# Nanobody mutations against an AraD-like aldolase/epimerase

Target, an AraD-like aldolase/epimerase from Betaproteobacteria: MNTPPTLAPESSTPIAQACSALHAAYAKGWITHRDGNISVSDAAGDGFWISQSGVIKAQLNVAQMLHVPADRLVPGRAITAPAGASGEFALHQLLQALLPAGFNTVLHLHPTHIVAAMFANWDLRELSEQFPEVTRYTRVGRNVPPLAATSEELARACAASFAPPQSDMPHIVGLDRHGCVAIGHSPFDAFEHVERLEHVCQMVLASGARHTAIAQTVASGIKAAQAIQTA

Starting nanobody, numbered sequentially like the target: QVQLVESGGGSVQAGGSLRLSCAASGVLGRLIRMGWFRQAPGKQREFVAAIIVIIDETYYADSVKGRFTITRDNAKNTMYLQMDSLKPEDTAVYYCNALVKVLGRGGEDYWGQGTQVTVSS

Backbone model:
Amino acid sequence: MNTPPTLAPESSTPIAQACSALHAAYAKGWITHRDGNISVSDAAGDGFWISQSGVIKAQLNVAQMLHVPADRLVPGRAITAPAGASGEFALHQLLQALLPAGFNTVLHLHPTHIVAAMFANWDLRELSEQFPEVTRYTRVGRNVPPLAATSEELARACAASFAPPQSDMPHIVGLDRHGCVAIGHSPFDAFEHVERLEHVCQMVLASGARHTAIAQTVASGIKAAQAIQTA
Amino acid sequence: QVQLVESGGGSVQAGGSLRLSCAASGVLGRLIRMGWFRQAPGKQREFVAAIIVIIDETYYADSVKGRFTITRDNAKNTMYLQMDSLKPEDTAVYYCNALVKVLGRGGEDYWGQGTQVTVSS
Repeated sequence: MNTPPTLAPESSTPIAQACSALHAAYAKGWITHRDGNISVSDAAGDGFWISQSGVIKAQLNVAQMLHVPADRLVPGRAITAPAGASGEFALHQLLQALLPAGFNTVLHLHPTHIVAAMFANWDLRELSEQFPEVTRYTRVGRNVPPLAATSEELARACAASFAPPQSDMPHIVGLDRHGCVAIGHSPFDAFEHVERLEHVCQMVLASGARHTAIAQTVASGIKAAQAIQTA
Repeated sequence: QVQLVESGGGSVQAGGSLRLSCAASGVLGRLIRMGWFRQAPGKQREFVAAIIVIIDETYYADSVKGRFTITRDNAKNTMYLQMDSLKPEDTAVYYCNALVKVLGRGGEDYWGQGTQVTVSS
């Protein structure tokens, strides 16, 4: 049997963390039983592990992480998921290929307030820029427009959002009317990017603040946004 | 093993044009992304433009949109940056960058040695 060597699980701290991240996401209500997905790069760095489709994410265990060996992407060709892989496989395949050194995780969740903010016509990048304490740790990209879940079009739009390297690359983007995608140095790092943005969205929505289209500097923007948030 | 060699830098007056080239050589894995960065004296290296090879899409920093065009010759593993309407603030050393996935090693960024671009008023 030519399954991955039985040795892979002992260096599987990232894989165990991936399972824990989805357990935590379910406990927070950011996914339902069978949605949400995560991938983590191999220790060798040329393949990745991805959560299986259709499994209950509150109970995801390391045996339900599917190994995907390195693959060759060809522009213009459809991306075909291995049997059992997450329905968002194309998204993970493209983003795993784009991860810079030190990053190993791609995380897709459906957090309530992130999605609600986009439904309320907030651009998440613009919203997050009003919170310098958050942007110190988390770069938020512009919203990906509504595209069909599991489609190659969605996967390509996500890949485009993470195209800028290094200091311009976002850690998280919202998928309008759908969810979000985050990357991280670990599953917990990616999860924290989701947590920061979700918390900001929750605060803004709870405040009753209305979106403003005024572009502002960091110092001026904080004062102006606070003054505008009273409705 | 992967080597990136920039060429095409030089001096030009404001409003002029230059075309940079970056030739990739050596044993190559899969090219994922190629791009250009620049560093002015006393400043941090900053992003200029990139091609995401695996999806064939281009991206530009806001400061260069509409003035710079990045292209790639697929057959030669050579990337170009056409720089039009140059301004003195474009003065910098320009570096070629490539993200390459090599089987058994994962993704690594490679950098060229840089080529000087000087735009005088």

All structures and binding effects here were computed rather than measured.

## Mutant 1: I54F

I54F, in CDR2, had no expected effect on affinity. The isoleucine had rested against target L73, whereas the ring reached target P75, L94, A97 and L98. Exchanging one hydrophobic contact for others apparently came out even, and the starting design remained the baseline.

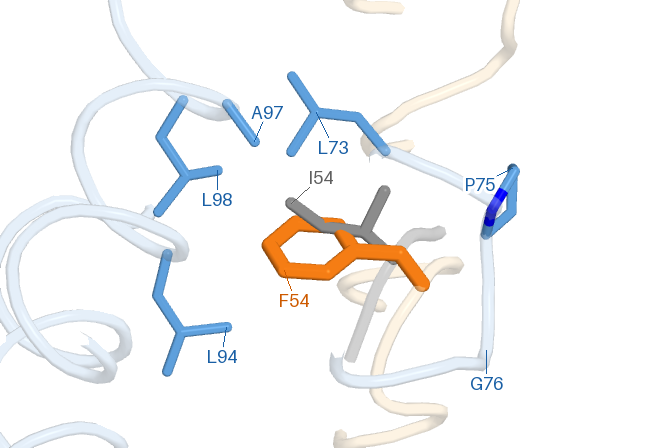
I54F beside target L73, P75, L94, A97 and L98, with the old side chain gray, the new one orange and target residues blue. Only one of the repeated predictions is pictured each time, with dashes for its possible hydrogen bonds; the text counts only contacts that most of the models share.

## Mutant 2: L99I and K101W

With L99I and K101W in CDR3, the complex was predicted to form far less readily. Binder L99 had touched target L98, while K101 lay against target A97 and hydrogen-bonded to the Q96 backbone. The mutant could not be placed reliably and was dropped. Losing lysine's flexible hydrogen-bond donor may have hurt, but neither mutation was tested alone.

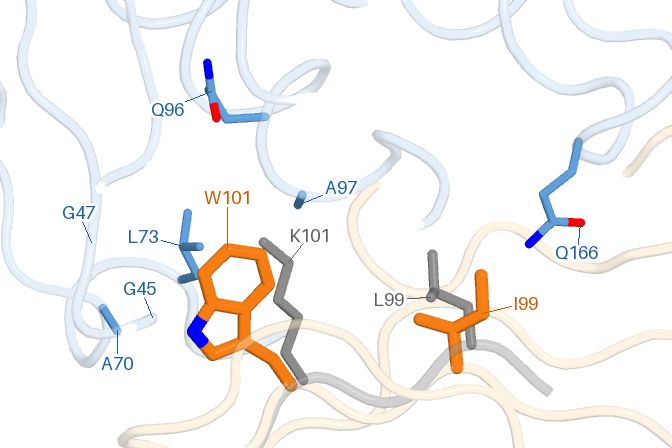
L99I and K101W near target L73, Q96 and A97.

## Mutant 3: I52R and I55T

After I52R and I55T in CDR2, predicted affinity was far lower. I52 had contacted target A163, and I55 target L94, R156 and A159. No dependable binding arrangement emerged, so both were discarded. A charged arginine and a small polar threonine plausibly suited this largely nonpolar surface poorly, though the blame could not be divided.

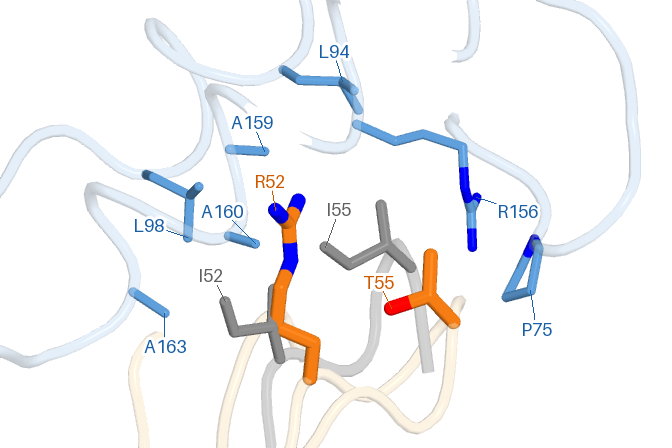
I52R and I55T laid onto the earlier design's pose, near target L94, R156, A159 and A163.

## Mutant 4: I55L

The I55L variant was modelled to bind about as well as the baseline and was not kept. Leucine preserved the contacts with target L94 and R156, including the hydrogen bond from its own backbone to R156, and gave up only A159. Similar size and hydrophobicity seemed sufficient in this background.

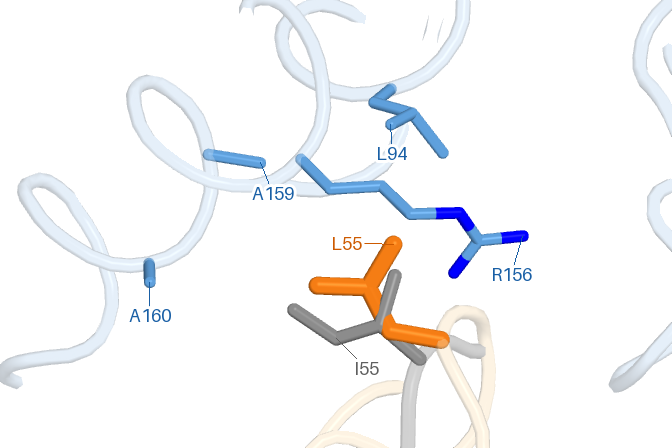
I55L beside target L94, R156 and A159.

## Mutant 5: I55E

Against the baseline, I55E was predicted to be far weaker and was rejected. Its position on the target became uncertain. Nearby target R156 might seem to invite an acid, but binder E57 already formed a salt bridge with it. Glutamate probably paid heavily for bringing charge against target L94 and A159.

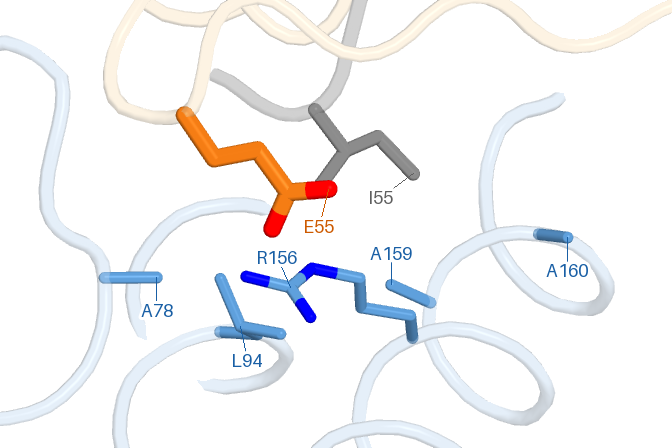
I55E near target L94, R156 and A159.

## Mutant 6: L103F

Under L103F in CDR3, the predicted interface became neither stronger nor weaker. Leucine had grazed target D46 and A70, and phenylalanine only brushed D46, so the ring apparently found little to bury. Binder E57 settled against target R156 as well, but the baseline stood.

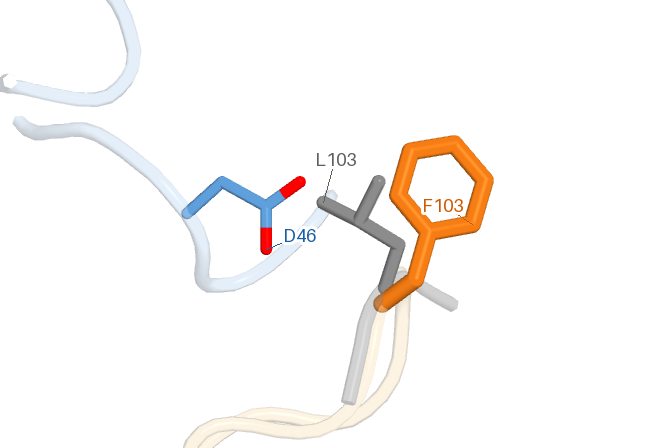
L103F near target D46, with the old binder laid onto the new pose.

## Mutant 7: R33K and G104S

R33K in CDR1 with G104S in CDR3 had little expected effect on affinity and was not retained. Arginine had rested on target P165, while lysine touched target L98 and A163 and hydrogen-bonded to the backbone of F162, A163 and P164. Serine lost glycine's faint contact with target A44 and D46. Binder F37, F47 and E57 gained contacts and R30 lost its packing against target L73, so gains and losses may have cancelled.

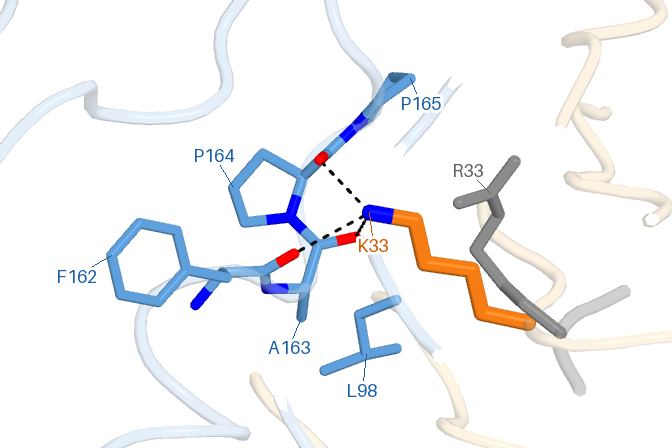
R33K beside target L98, F162, A163, P164 and P165.

## Mutant 8: I52V

With I52V, the complex was predicted to form less readily, and isoleucine stayed. Where isoleucine had sat against target A163, valine only skimmed L98 and A163. Binder R33 and I54 also lost their contacts with target P165 and L73, and the E57 salt bridge to target R156 broke. Removing a single carbon seemed to loosen the surrounding interface.

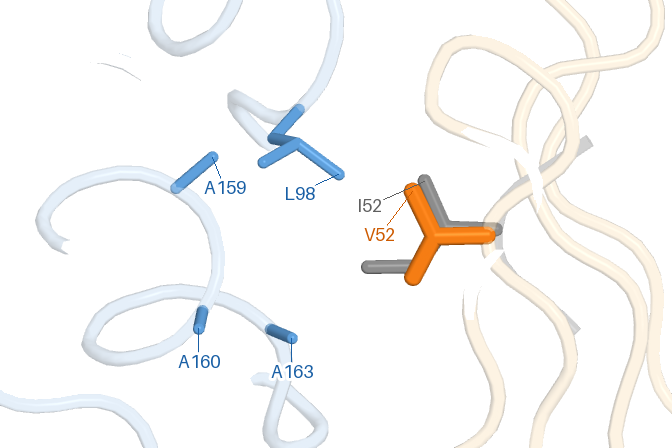
I52V near target L98, A159 and A163.

## Mutant 9: G106Y

After G106Y in CDR3, computed affinity was about the same. Glycine had hovered near target A44 and G45, whereas tyrosine touched target S41 and hydrogen-bonded to the D42 backbone. Binder I52 and E57 also gained packing against target A159 and R156. These additions did not explain the flat result, and the mutation was left out.

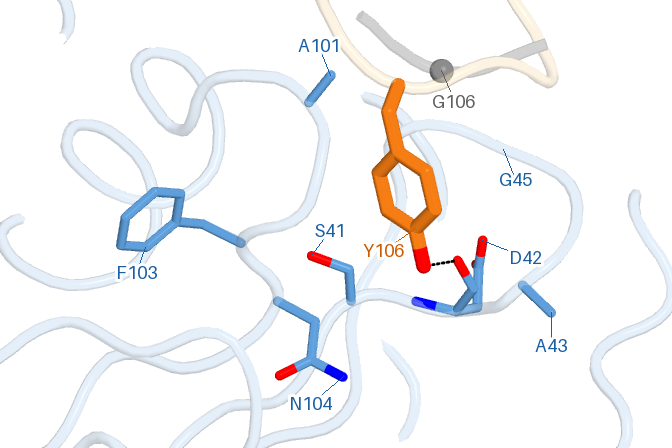
G106Y beside target S41, D42 and G45.

## Mutant 10: V53I and I54L

The V53I and I54L variant, both in CDR2, was predicted to bind much like the baseline, which stayed in place. Position 53 lost its marginal contact with target P75, and L54 touched target L73 just as isoleucine had. Binder R30, I32 and I52 lost packing contacts, at no evident net cost.

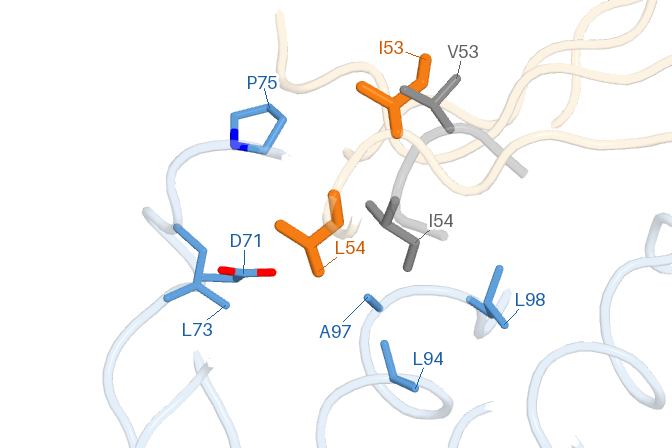
V53I and I54L near target L73, P75 and L94.

## Mutant 11: I55D and R105W

Compared with the baseline, I55D in CDR2 plus R105W in CDR3 was predicted to be far weaker. No trustworthy complex was obtained, and the pair was dropped. R105 had only skirted target A44 and G45, while I55 had nestled against target L94, R156 and A159. Given the I55E result, aspartate was the likelier cause, although tryptophan could have contributed.

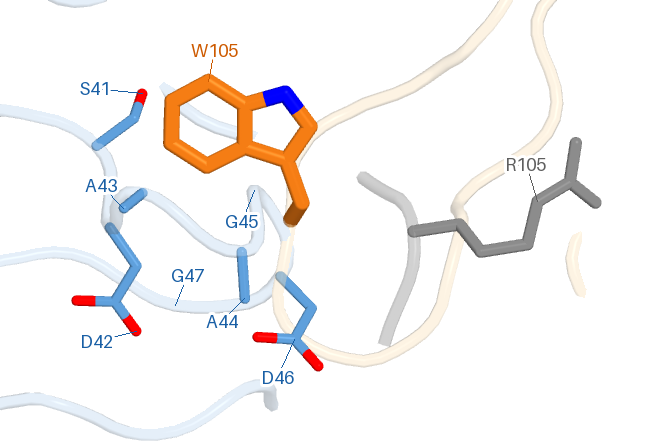
R105W laid onto the earlier design's pose, near target A44, G45 and D46.

## Mutant 12: R105D and G107N

Under R105D and G107N in CDR3, the modelled interface stayed about as strong, and neither was adopted. D105 made no lasting contact. Unlike glycine, N107 engaged the target, touching L99 and P100 and hydrogen-bonding to the backbone of A97, L99 and A101. However, binder K101 lost its hold on target Q96 and A97, suggesting that one attachment had simply replaced another.

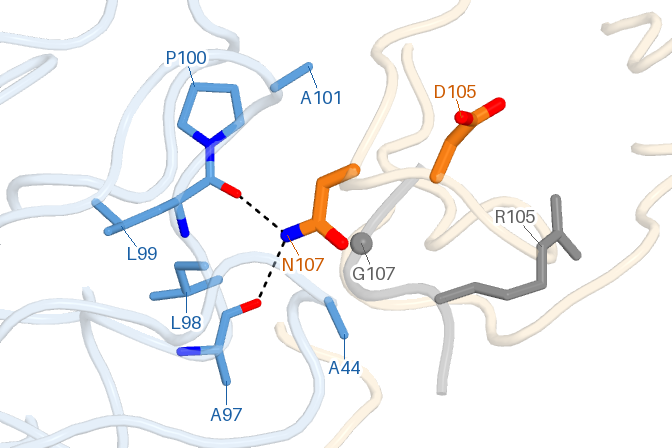
R105D and G107N near target A44, A97, L99, P100 and A101.

## Mutant 13: Y59T and L103M

The expected effect of Y59T in CDR2 with L103M in CDR3 was beneficial, and this mutant became the baseline. Threonine kept tyrosine's contact with target A160, methionine rested against target D46 where leucine had only grazed it, and binder I52 reached target A159. A smaller residue at 59 may have let CDR2 sit closer, or flexible methionine may have fitted better. Their contributions were not separated.

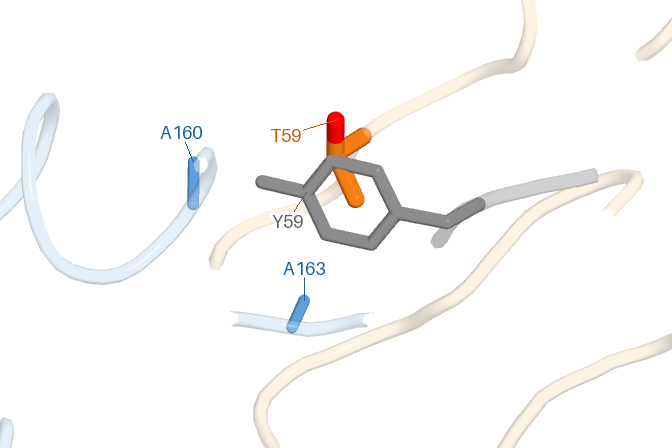
Y59T beside target A160 and A163.

## Mutant 14: I54F

With I54F on the new baseline, the complex was predicted to form more readily, and the mutation was carried forward. This time the ring kept target L73 while adding P75 and L94. Binder I32, F47 and A50 also gained contacts with target A97, P165 and A163, respectively. In mutant 1 the ring had surrendered L73, so its value probably depended on how the binder was seated.

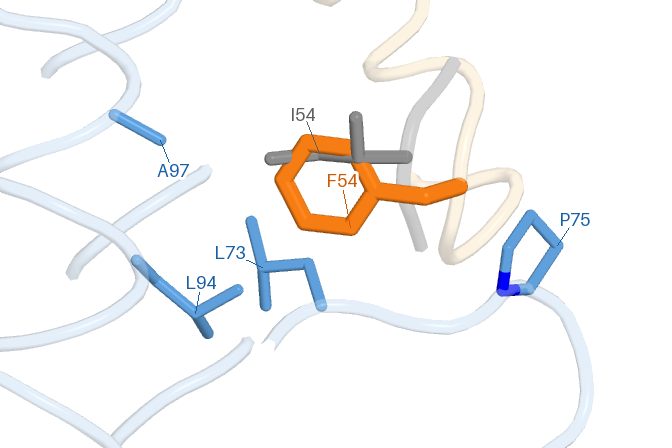
I54F beside target L73, P75, L94 and A97.

## Mutant 15: D109E

After D109E in CDR3, predicted affinity was higher, giving a new baseline. Aspartate had scarcely reached target P165. Glutamate lay along target P165 and Q166 and hydrogen-bonded to the Q166 backbone. Since the charge was unchanged, the extra methylene's reach was the likely reason.

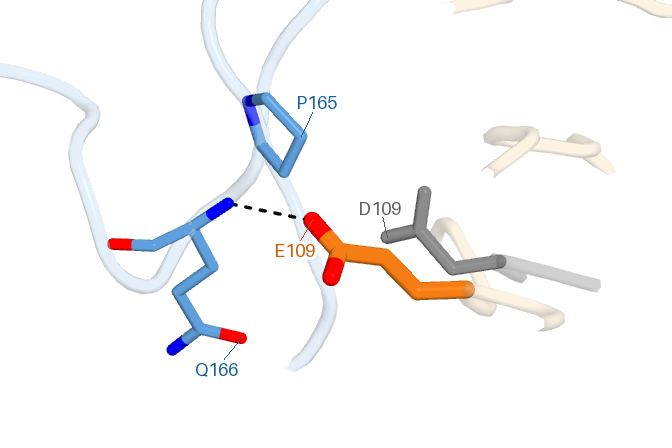
D109E beside target P165 and Q166.

## Mutant 16: I55L

On this baseline, the I55L variant was predicted to bind far worse and was rejected. Leucine kept target L94 but lost both the packing and the backbone hydrogen bond with R156, which had survived in mutant 4. Binder E57 and T59 lost target A160 and P164, and new contacts at binder R30 and L99 did not compensate. The remodelled CDR2 apparently no longer accommodated leucine's different branching.

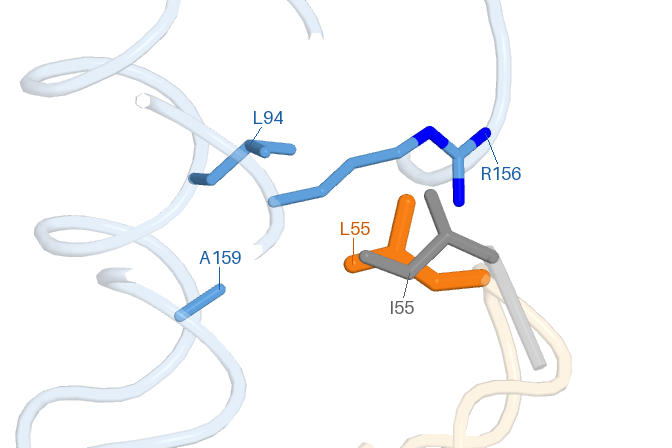
I55L near target L94, R156 and A159.

## Mutant 17: L99F

Against the baseline, L99F in CDR3 was computed to be roughly equivalent and was not kept. The ring retained target L98 and added target L99 and P100, while binder T59 gained target A163. However, binder N97 and E109 lost target P165, and E109 lost its hydrogen bond to Q166. The extra packing may have been paid for by those losses.

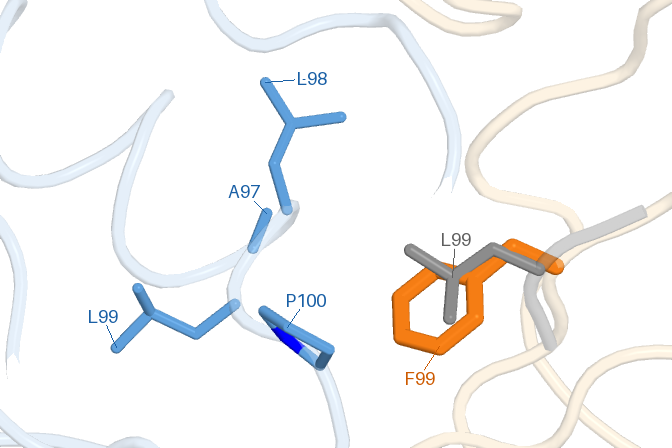
L99F beside target L98, L99 and P100.

## What the predictions favor for this target

The best design was mutant 15, carrying I54F, Y59T, L103M and D109E, and its predicted binding was far better than that of the starting nanobody.

Final sequence: QVQLVESGGGSVQAGGSLRLSCAASGVLGRLIRMGWFRQAPGKQREFVAAIIVFIDETTYADSVKGRFTITRDNAKNTMYLQMDSLKPEDTAVYYCNALVKVMGRGGEEYWGQGTQVTVSS

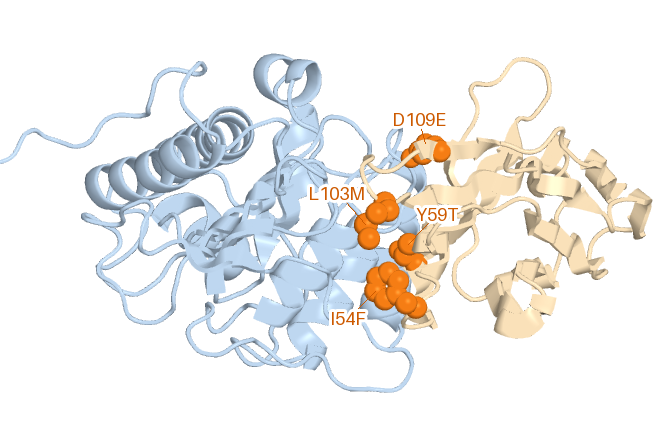
The final complex, with the target pale blue, the binder pale orange and the side chains that differ from the start as orange spheres.

The predictions favored a hydrophobic CDR2 against target L73 and the helical residues L94, A97, L98 and A159. That meant isoleucine at binder 52 and 55 and, once T59 and M103 were present, phenylalanine at 54. Target R156 was held by the backbone of binder I55 and a salt bridge from E57.

The target loop from A163 to Q166 was met by binder R33, framework aromatics F37 and F47, and position 109, where glutamate's reach was preferred to aspartate's. Binder L99 and K101 held the target's Q96 to L98 stretch. Salt bridges from binder R30 to target D71, and from D62 to target R125 and R142, appeared in the final model but were never tested by mutation.

The predictions argued against an acid at binder 55, shortening 52 to valine, and the pairs I52R/I55T and L99I/K101W. Extra contacts from 99, 106 or 107 brought no net gain. Even a conservative swap needed rechecking after other changes, since leucine at 55 was tolerated at first and very costly later.